Antibody variants against an archaeal peptidyl-prolyl cis-trans isomerase C

The starting design is an antibody Fv that sits on peptidyl-prolyl cis-trans isomerase C from Archaea, using all three heavy-chain CDR loops with support from the light chain. All structures and binding effects described here are computed, not measured.

Target sequence: MVKSVNAAHILVNKEDDAKKIMDRLEKGEDFEALAKRFSKCPSGKKGGNLGWFGKGDMVREFDEACFNGKKGDVIGPVKTEFGYHVILIKDQK

Starting design: VH: QITLKESGPTLVKPTQTLTLTCTFSGFSLTSVRIEISWIRQPPGKALEWLASIDGEDIKNNNPSLKSRLTVTKDTSKNQVVLTMTNMDPVDTATYYCARTVDPGVDMLASDIWGQGTLVTVSS VL: DIQMTQSPSSLSTSVGDRVTITCRASQDISSFLAWYQQKPGKAPKLLIYAAYKLQSGVASRFSGSGSGTDFTFTISSLQPEDVATYFCQQMDSTPRTFGQGTKLEIK

The predicted pose of the binder on its target:
């Protein structure tokens, strides 16, 4: 059972923008660079990095996406009350 | 019990360099999810955010003061140090350090503050 | 820099009254705004984060709302211990600027 996840994310206001970011990531663009350029969240300046967190630490939709994912996954768009997230699972344990 | 406490001189002369130390306990500054922020408040006036540093040494300075501010940390001592050069009487203020955390997804807030230290700059 | 404009700058009202304070941001900050209470001679105390979420241990008469540029802080029924100055702070980008404060008094 996964107890902790290390993730990064990019938050945008529109689903289409999140989908475009997903496409760019699939084509090999750098997650941290896209986060610095496009993320609406304060973590964007840090490449979208959230560090390690436990189950229940994040809002429900984000938490569920992260804890159902696997290391290396790019997950999204994930809708929360804050907008649309593109999530990179960097590690888990 | 989480605490933060500011220490340093309470009186400096114009042009001198101010060095303040924030000593904290009850948590570790080892994660990007936790920052120590410096905030000041001139007597009777609004709060002004000065700088921050997180557990992975990512720093931000208020651009209006950027050349004057340096923030560093010593994680082994649970200390963060603010240095501010070329002090002027308008810099007279109470200086606070605060823990800034993310209680959700990137929903930063300064949840625990030090008591503050008044620094007076006068000839 | 994002400017936070808070109104009113001071307010005098009666125990039991509903109090409303607003902050306006100079650009869209989503919901990344905190509200603080500061009593004389004390450090600020966090009340509300993410524009509307109540900090643990804070009385339920305090609430917040808004997103984008317009934010509202409410005390549903003013109590004597609520005499303080109230500040908003945007947490969207650095520098993480504060509103100028609202001094709340009981008449």
């Amino acid at each position: 059972m996964v107890k902790s996840v290390n993730a990064a994310h990019i938050l945008v206001n529109k689903e289409d923008d999140a989908k475009k970011i997903m496409d760019r990531l699939e084509k090999g663009e750098d997650f941290e660079a896209l986060a610095k350029r496009f993320s609406k969240c304060p973590s964007g300046k840090k490449g979208g990095n959230l560090g390690w967190f436990g189950k229940g630490d994040m809002v429900r939709e984000f938490d569920e996406a992260c804890f159902n994912g696997k290391k290396g996954d790019v997950i999204g768009p994930v809708k929360t009350e804050f907008g649309y997230h593109v999530i990179l699972i960097k590690d888990q344990k | 019990q989480i605490t933060l406490k500011e220490s340093g001189p309470t009186l400096v002369k114009p042009t001198q360099t101010l060095t303040l130390t924030c000593t904290f306990s009850g948590f570790s500054l080892t994660s990007v999810r936790i920052e120590i922020s410096w905030i000041r408040q001139p007597p009777g006036k609004a709060l002004e955010w000065l700088a921050s540093i997180d557990g992975e040494d990512i720093k931000n300075n208020n651009p209006s003061l950027k050349s004057r501010l340096t923030v560093t940390k010593d994680t082994s001592k649970n200390q963060v140090v603010l240095t501010m050069t070329n002090m002027d009487p308008v810099d007279t203020a109470t200086y606070y350090c605060a823990r800034t955390v993310d209680p959700g997804v990137d929903m930063l807030a300064s949840d625990i503050w030090g008591q503050g230290t008044l620094v007076t700059v006068s000839s | 820099d994002i400017q936070m404009t808070q109104s009113p700058s001071s307010l005098s009202t009666s125990v039991g009254d509903r109090v409303t304070i607003t902050c306006r941001a100079s650009q869209d900050i989503s919901s990344f705004l905190a509200w603080y209470q500061q009593k004389p001679g004390k450090a600020p105390k966090l009340l509300i984060y993410a524009a509307y979420k109540l900090q643990s241990g804070v009385a339920s008469r305090f609430s917040g709302s808004g997103s984008g540029t317009d934010f509202t802080f409410t005390i549903s029924s003013l109590q004597p211990e609520d005499v303080a100055t109230y500040f908003c702070q945007q947490m969207d980008s650095t520098p993480r600027t504060f509103g100028q404060g609202t001094k709340l008094e009981i008449k």

Numbering is sequential along each chain. Heavy-chain Glu35 and Asp54 form salt bridges with target Lys46, while CDR-H3 lies against target His9, Pro42, Ser43, Met58 and Phe62. Light-chain Phe32 covers target Cys41 and Pro42, and light-chain Tyr52 hydrogen-bonds to target Glu81. Each variant is compared with the baseline, the best design so far.

1. Heavy-chain Arg33 in CDR-H1 rests on target Leu50. What does Arg33→Lys do? It is predicted to diminish binding and is dropped. No reliable pose emerges, so the cause is uncertain, but lysine keeps the charge, suggesting that arginine's reach or flat guanidinium group matters.

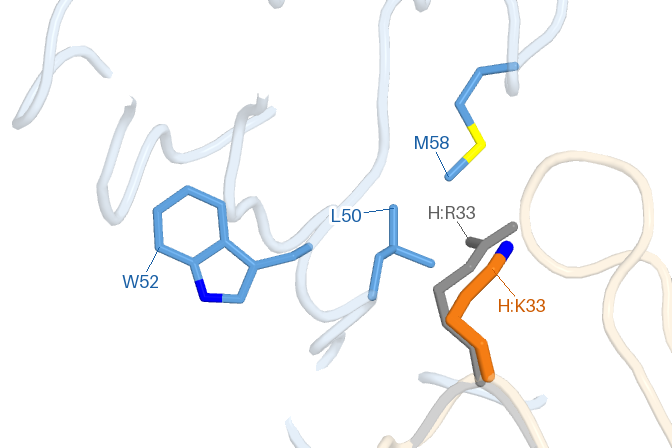
Heavy-chain Arg33→Lys laid onto the baseline pose, with the old side chain gray, the new one orange and target Leu50, Trp52 and Met58 blue. Here and below, any dashes link polar atoms that lie close in one sampled model; the text counts only contacts that most of the models share.

2. Heavy-chain Val105 in CDR-H3 contacts target Met58, Phe62 and His85. How does Val105→Thr fare? Predicted binding is essentially unchanged, and the baseline stays. Threonine keeps only the Phe62 contact, but its similar size and branching may make it an adequate substitute.

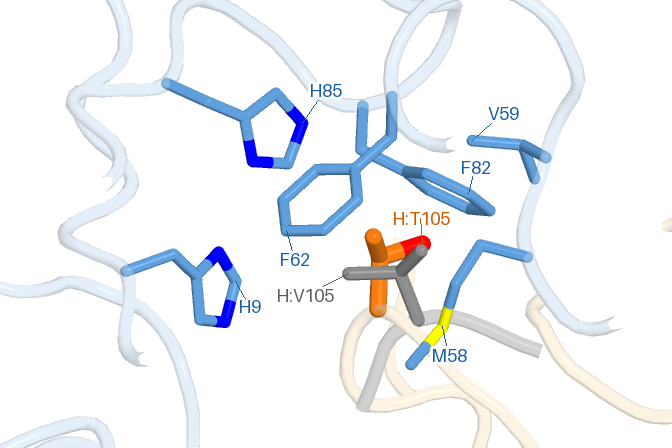
Heavy-chain Val105→Thr, with target Met58, Phe62 and His85.

3. Neighbouring heavy-chain Gly104 only grazes target Asp57 and Met58. What if Gly104→Val is combined with heavy-chain Val105→Tyr, at the position facing target Phe62? The variant ranks worse and is set aside. Its placement is uncertain; tyrosine may crowd the site, or valine may restrict a loop that needs glycine's flexibility.

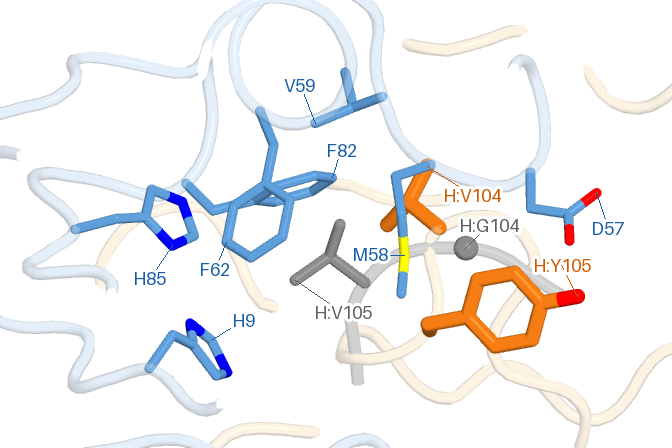
Heavy-chain Gly104→Val and Val105→Tyr, with target Asp57, Met58, Phe62 and His85.

4. Heavy-chain Val32 in CDR-H1 touches target Leu50 and makes a backbone hydrogen bond to target Lys46. What follows from Val32→Tyr? The predicted effect is negative, so valine stays. There is no dependable pose to inspect, though the ring may be too bulky for this spot.

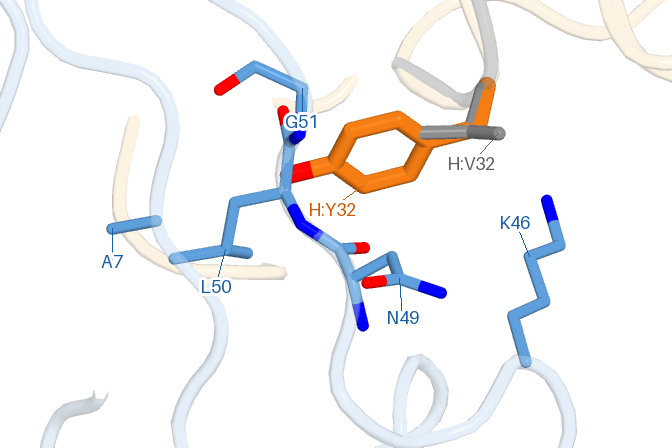
Heavy-chain Val32→Tyr laid onto the baseline pose, with target Lys46, Asn49 and Leu50.

5. Light-chain Asp92 in CDR-L3 hardly reaches target Lys40 and Pro42. How does Asp92→Leu compare? It is predicted to boost binding and enters the baseline. Leucine settles against target Cys41 and Pro42, a nonpolar patch that probably suits a hydrocarbon better than a carboxylate.

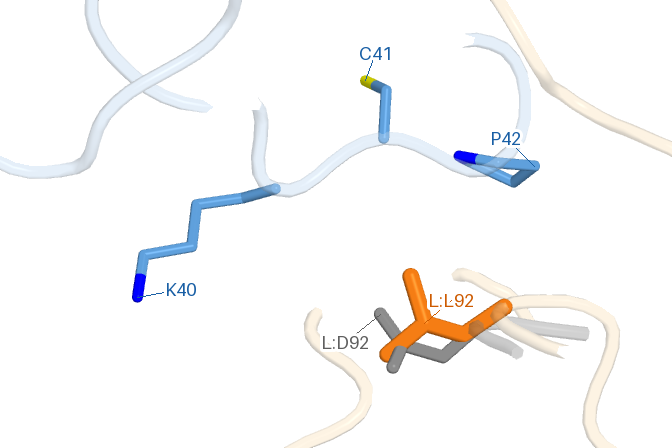
Light-chain Asp92→Leu, with target Lys40, Cys41 and Pro42.

6. Light-chain Ser31 in CDR-L1 touches target Phe82. What is the effect of Ser31→Leu? Predicted binding is improved, and the mutation is kept. Leucine contacts target Glu81 and Phe82, and light-chain Phe32 now meets Phe82 too. Fuller burial of that aromatic ring is a likely reason.

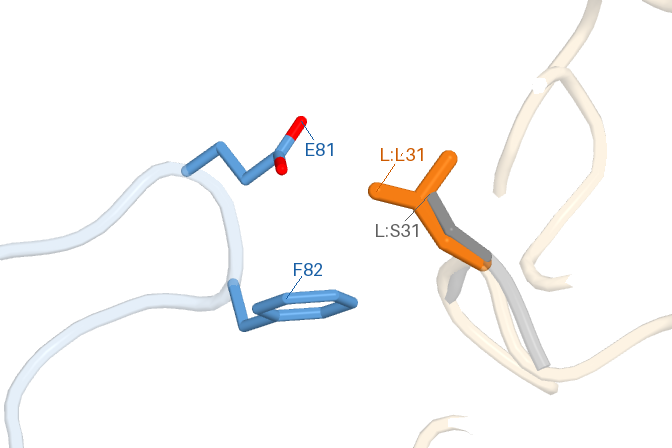
Light-chain Ser31→Leu, with target Glu81 and Phe82.

7. Heavy-chain Ile58 in CDR-H2 lies against target Lys46, and heavy-chain Met107 in CDR-H3 against target Phe82. What do Ile58→Phe and Met107→Gln do together? The variant ranks better and becomes the baseline. Phenylalanine spans target Lys45 and Lys46, while glutamine stays on Phe82. Heavy-chain Glu56 gains a hydrogen bond to target Asn49, though light-chain Leu92 leaves target Pro42. The ring may help by covering the lysines' hydrocarbon stems, but neither mutation can be credited alone.

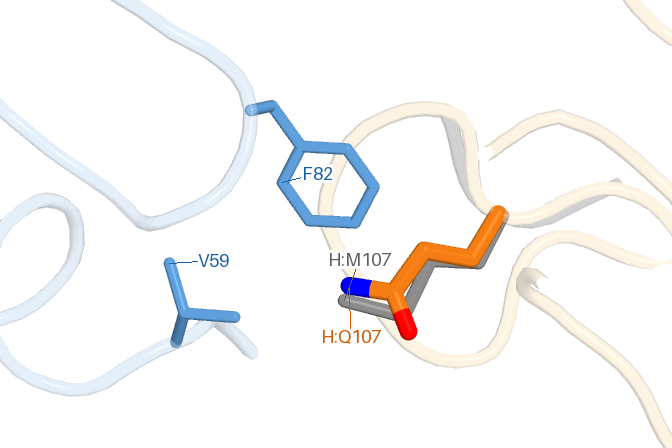
Heavy-chain Met107→Gln, with target Val59 and Phe82.

8. Heavy-chain Val32 now touches target Lys46, Asn49 and Leu50, and heavy-chain Phe58 covers target Lys45 and Lys46. What about Val32→Ile with Phe58→Ile? Predicted binding is reduced, and neither is kept. Ile32 has the same neighbours but loses the backbone hydrogen bond to Lys46, Ile58 misses Lys45, and heavy-chain Glu56 loses its bond to Asn49. Either mutation could be loosening this edge of the interface.

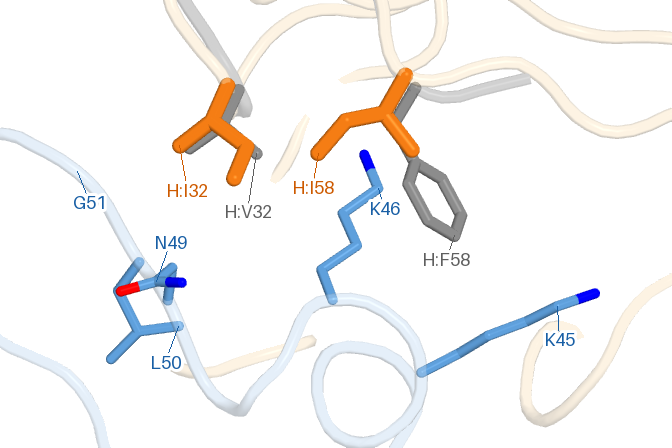
Heavy-chain Val32→Ile and Phe58→Ile, with target Lys45, Lys46, Asn49 and Leu50.

9. Heavy-chain Arg33 now contacts target Leu50 and Met58 and hydrogen-bonds to the Leu50 backbone. What does Arg33→Glu bring? The predicted effect is strongly negative, and arginine stays. Glutamate only skims target Leu50, Gly51 and Trp52, and the bond from heavy-chain Glu56 to target Asn49 disappears. A shorter side chain unable to donate a hydrogen bond probably cannot hold this strand.

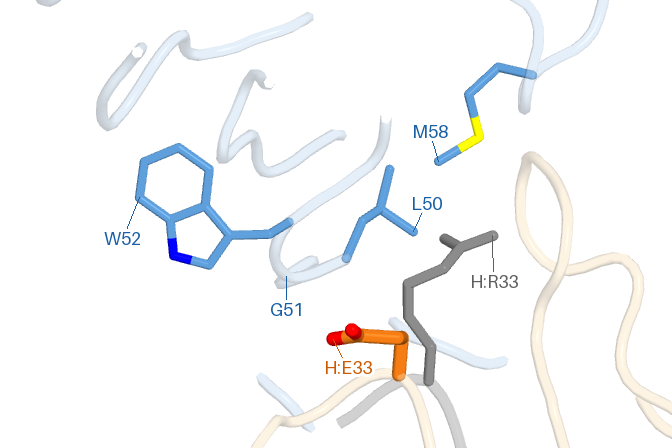
Heavy-chain Arg33→Glu, with target Leu50, Gly51, Trp52 and Met58.

10. Heavy-chain Asn60 in CDR-H2 hydrogen-bonds to target Lys45. What happens when Asn60→Gln accompanies heavy-chain Arg33→Asp, beside target Leu50? The variant ranks far worse and is dropped. Both new residues lose their predecessors' hydrogen bonds and scarcely meet the target. The other substitutions of Arg33 suggest that its loss contributes, although glutamine's share is unknown.

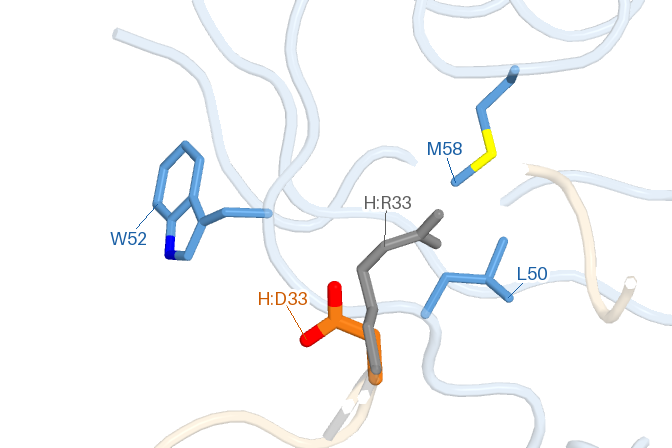
Heavy-chain Arg33→Asp, with target Leu50, Trp52 and Met58.

11. Heavy-chain Gln107 rests on target Phe82, which light-chain Ala50 in CDR-L2 just brushes. How do Gln107→Asp and Ala50→Phe fare? Together they are predicted to diminish binding greatly, so the baseline stands. The new ring reaches Phe82, but aspartate largely withdraws from it. Light-chain Leu31 and Phe32 lose target Glu81 and Leu11, respectively. Charge beside a nonpolar surface, crowding by the ring, or both may be responsible.

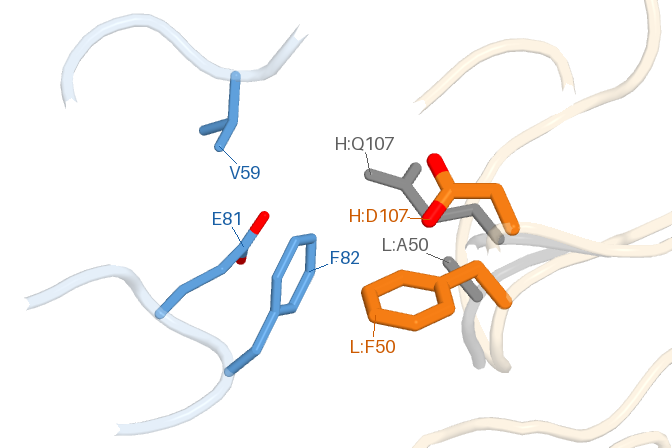
Heavy-chain Gln107→Asp and light-chain Ala50→Phe, with target Val59, Glu81 and Phe82.

12. Heavy-chain Glu56 in CDR-H2 hydrogen-bonds to target Asn49. Where does Glu56→Tyr rank? It ranks worse, and glutamate stays. Tyrosine finds no lasting contact, and heavy-chain Val32 also loses Asn49. The carboxylate seems the better partner for that amide.

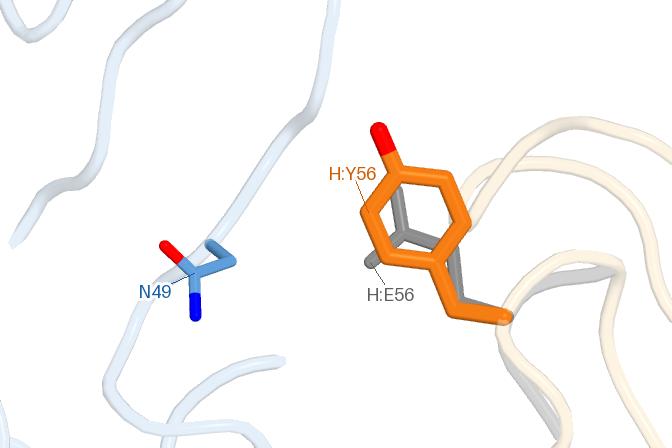
Heavy-chain Glu56→Tyr, with target Asn49.

13. Heavy-chain Leu108 in CDR-H3 leans on target Pro42. What comes of Leu108→Trp? The predicted effect is about neutral, and leucine is retained. Tryptophan also contacts Pro42, light-chain Leu92 returns to it, and heavy-chain Arg33 gains a hydrogen bond to the target Trp52 backbone. The position appears to have room to spare, yet the added contacts bring no clear advantage.

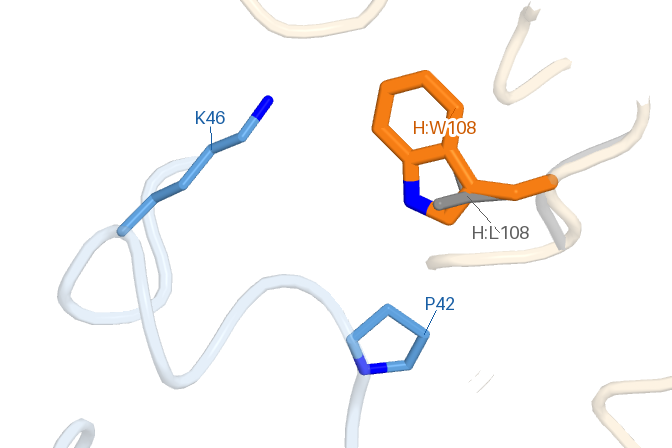
Heavy-chain Leu108→Trp, with target Pro42 and Lys46.

14. Heavy-chain Pro103 in CDR-H3 grazes target Asp57, while light-chain Leu31 contacts target Glu81 and Phe82. What do Pro103→Arg and Leu31→Tyr yield? Predicted binding is improved, and both enter the baseline. Arginine still only grazes Asp57, and tyrosine touches Phe82 alone. Light-chain Leu92 regains target Pro42, but heavy-chain Asn60 loses its bond to target Lys45, and light-chain Phe32 leaves target Leu11 and Phe82. Aromatic pairing or longer-range charge attraction might help, but the contacts do not explain the gain.

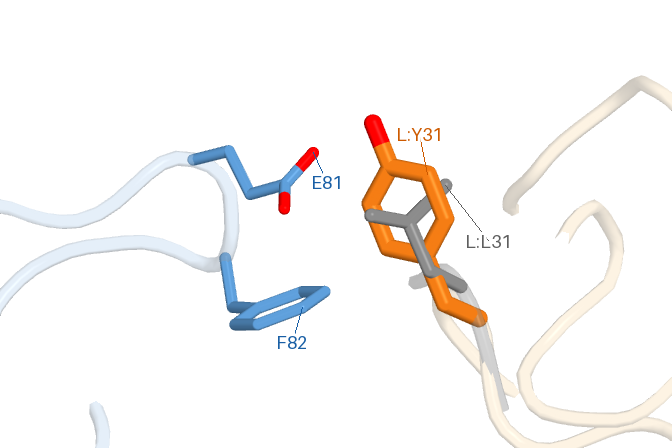
Light-chain Leu31→Tyr, with target Glu81 and Phe82.

15. Heavy-chain Asp106 in CDR-H3 hydrogen-bonds to target His9 and Ser43 and, like light-chain Phe32, touches target Cys41 and Pro42. What results from Asp106→Ile with Phe32→Val? Predicted binding is sharply reduced, and both are discarded. Isoleucine contacts target Cys41, Pro42 and Phe82 without the hydrogen bonds, and valine makes no stable contact. Losing the polar network, the aromatic cover, or both is the likely cost.

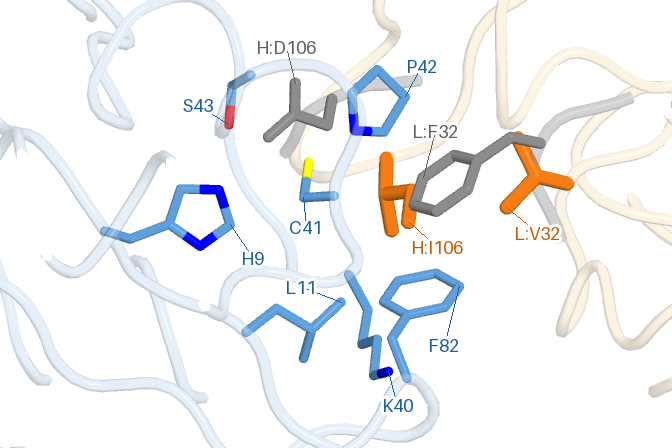
Heavy-chain Asp106→Ile and light-chain Phe32→Val, with target His9, Cys41, Pro42, Ser43 and Phe82.

16. Heavy-chain Val105 now touches target His9, Met58 and Phe62, next to the bonds from heavy-chain Asp106 to target His9 and Ser43. How does Val105→Met with Asp106→Ser compare? The variant ranks far worse and is not kept. Methionine additionally reaches target Val59, Phe82 and His85. Serine keeps the bond to the Ser43 backbone but loses those to the His9 and Ser43 side chains. Heavy-chain Arg33 leaves target Leu50 for a salt bridge with target Asp57, and light-chain Lys53 pairs with target Glu81. These gains apparently cannot offset the lost hydrogen bonds, though methionine's bulk may also hurt.

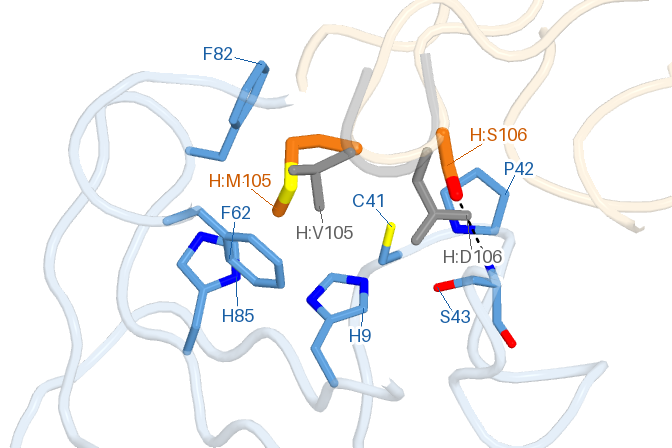
Heavy-chain Val105→Met and Asp106→Ser, with target His9, Ser43, Phe62, Phe82 and His85.

The best design is variant 14, which ranks far better than the start and has a confidently predicted interface. Relative to the start, it carries heavy-chain Ile58→Phe, Pro103→Arg and Met107→Gln, and light-chain Ser31→Tyr and Asp92→Leu.

Final design: VH: QITLKESGPTLVKPTQTLTLTCTFSGFSLTSVRIEISWIRQPPGKALEWLASIDGEDFKNNNPSLKSRLTVTKDTSKNQVVLTMTNMDPVDTATYYCARTVDRGVDQLASDIWGQGTLVTVSS VL: DIQMTQSPSSLSTSVGDRVTITCRASQDISYFLAWYQQKPGKAPKLLIYAAYKLQSGVASRFSGSGSGTDFTFTISSLQPEDVATYFCQQMLSTPRTFGQGTKLEIK

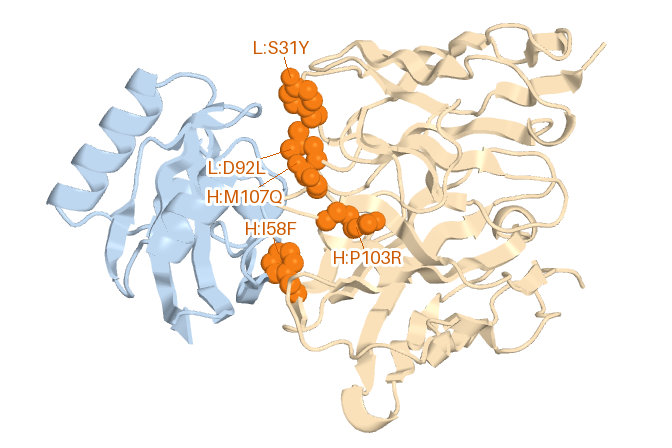
The whole final complex, with the target pale blue, the binder pale orange and the side chains that differ from the start as orange spheres.

The predictions favor a binder that combines well-placed polar groups with nonpolar cover. On the heavy chain, that means Arg33 against the target Leu50 backbone, Glu56 beside target Asn49, and probably Asp106 at target His9 and Ser43, although it is changed only in paired mutations. Heavy-chain Glu35 and Asp54 pair with target Lys46 but are untested.

For cover, the predictions favor light-chain Leu92 alongside Phe32 over target Cys41 and Pro42, and leucine or tyrosine at light-chain position 31 against target Phe82. Heavy-chain Phe58 on target Lys46 looks useful too. Compact side chains appear to suit heavy-chain positions 32 and 105, whereas position 108 tolerates bulk. The changes to avoid are replacing heavy-chain Arg33, especially with an acid, and putting tyrosine at heavy-chain position 32 or 56. Less certainly, the predictions also argue against an acid at heavy-chain position 107 or a ring at light-chain position 50, both beside target Phe82.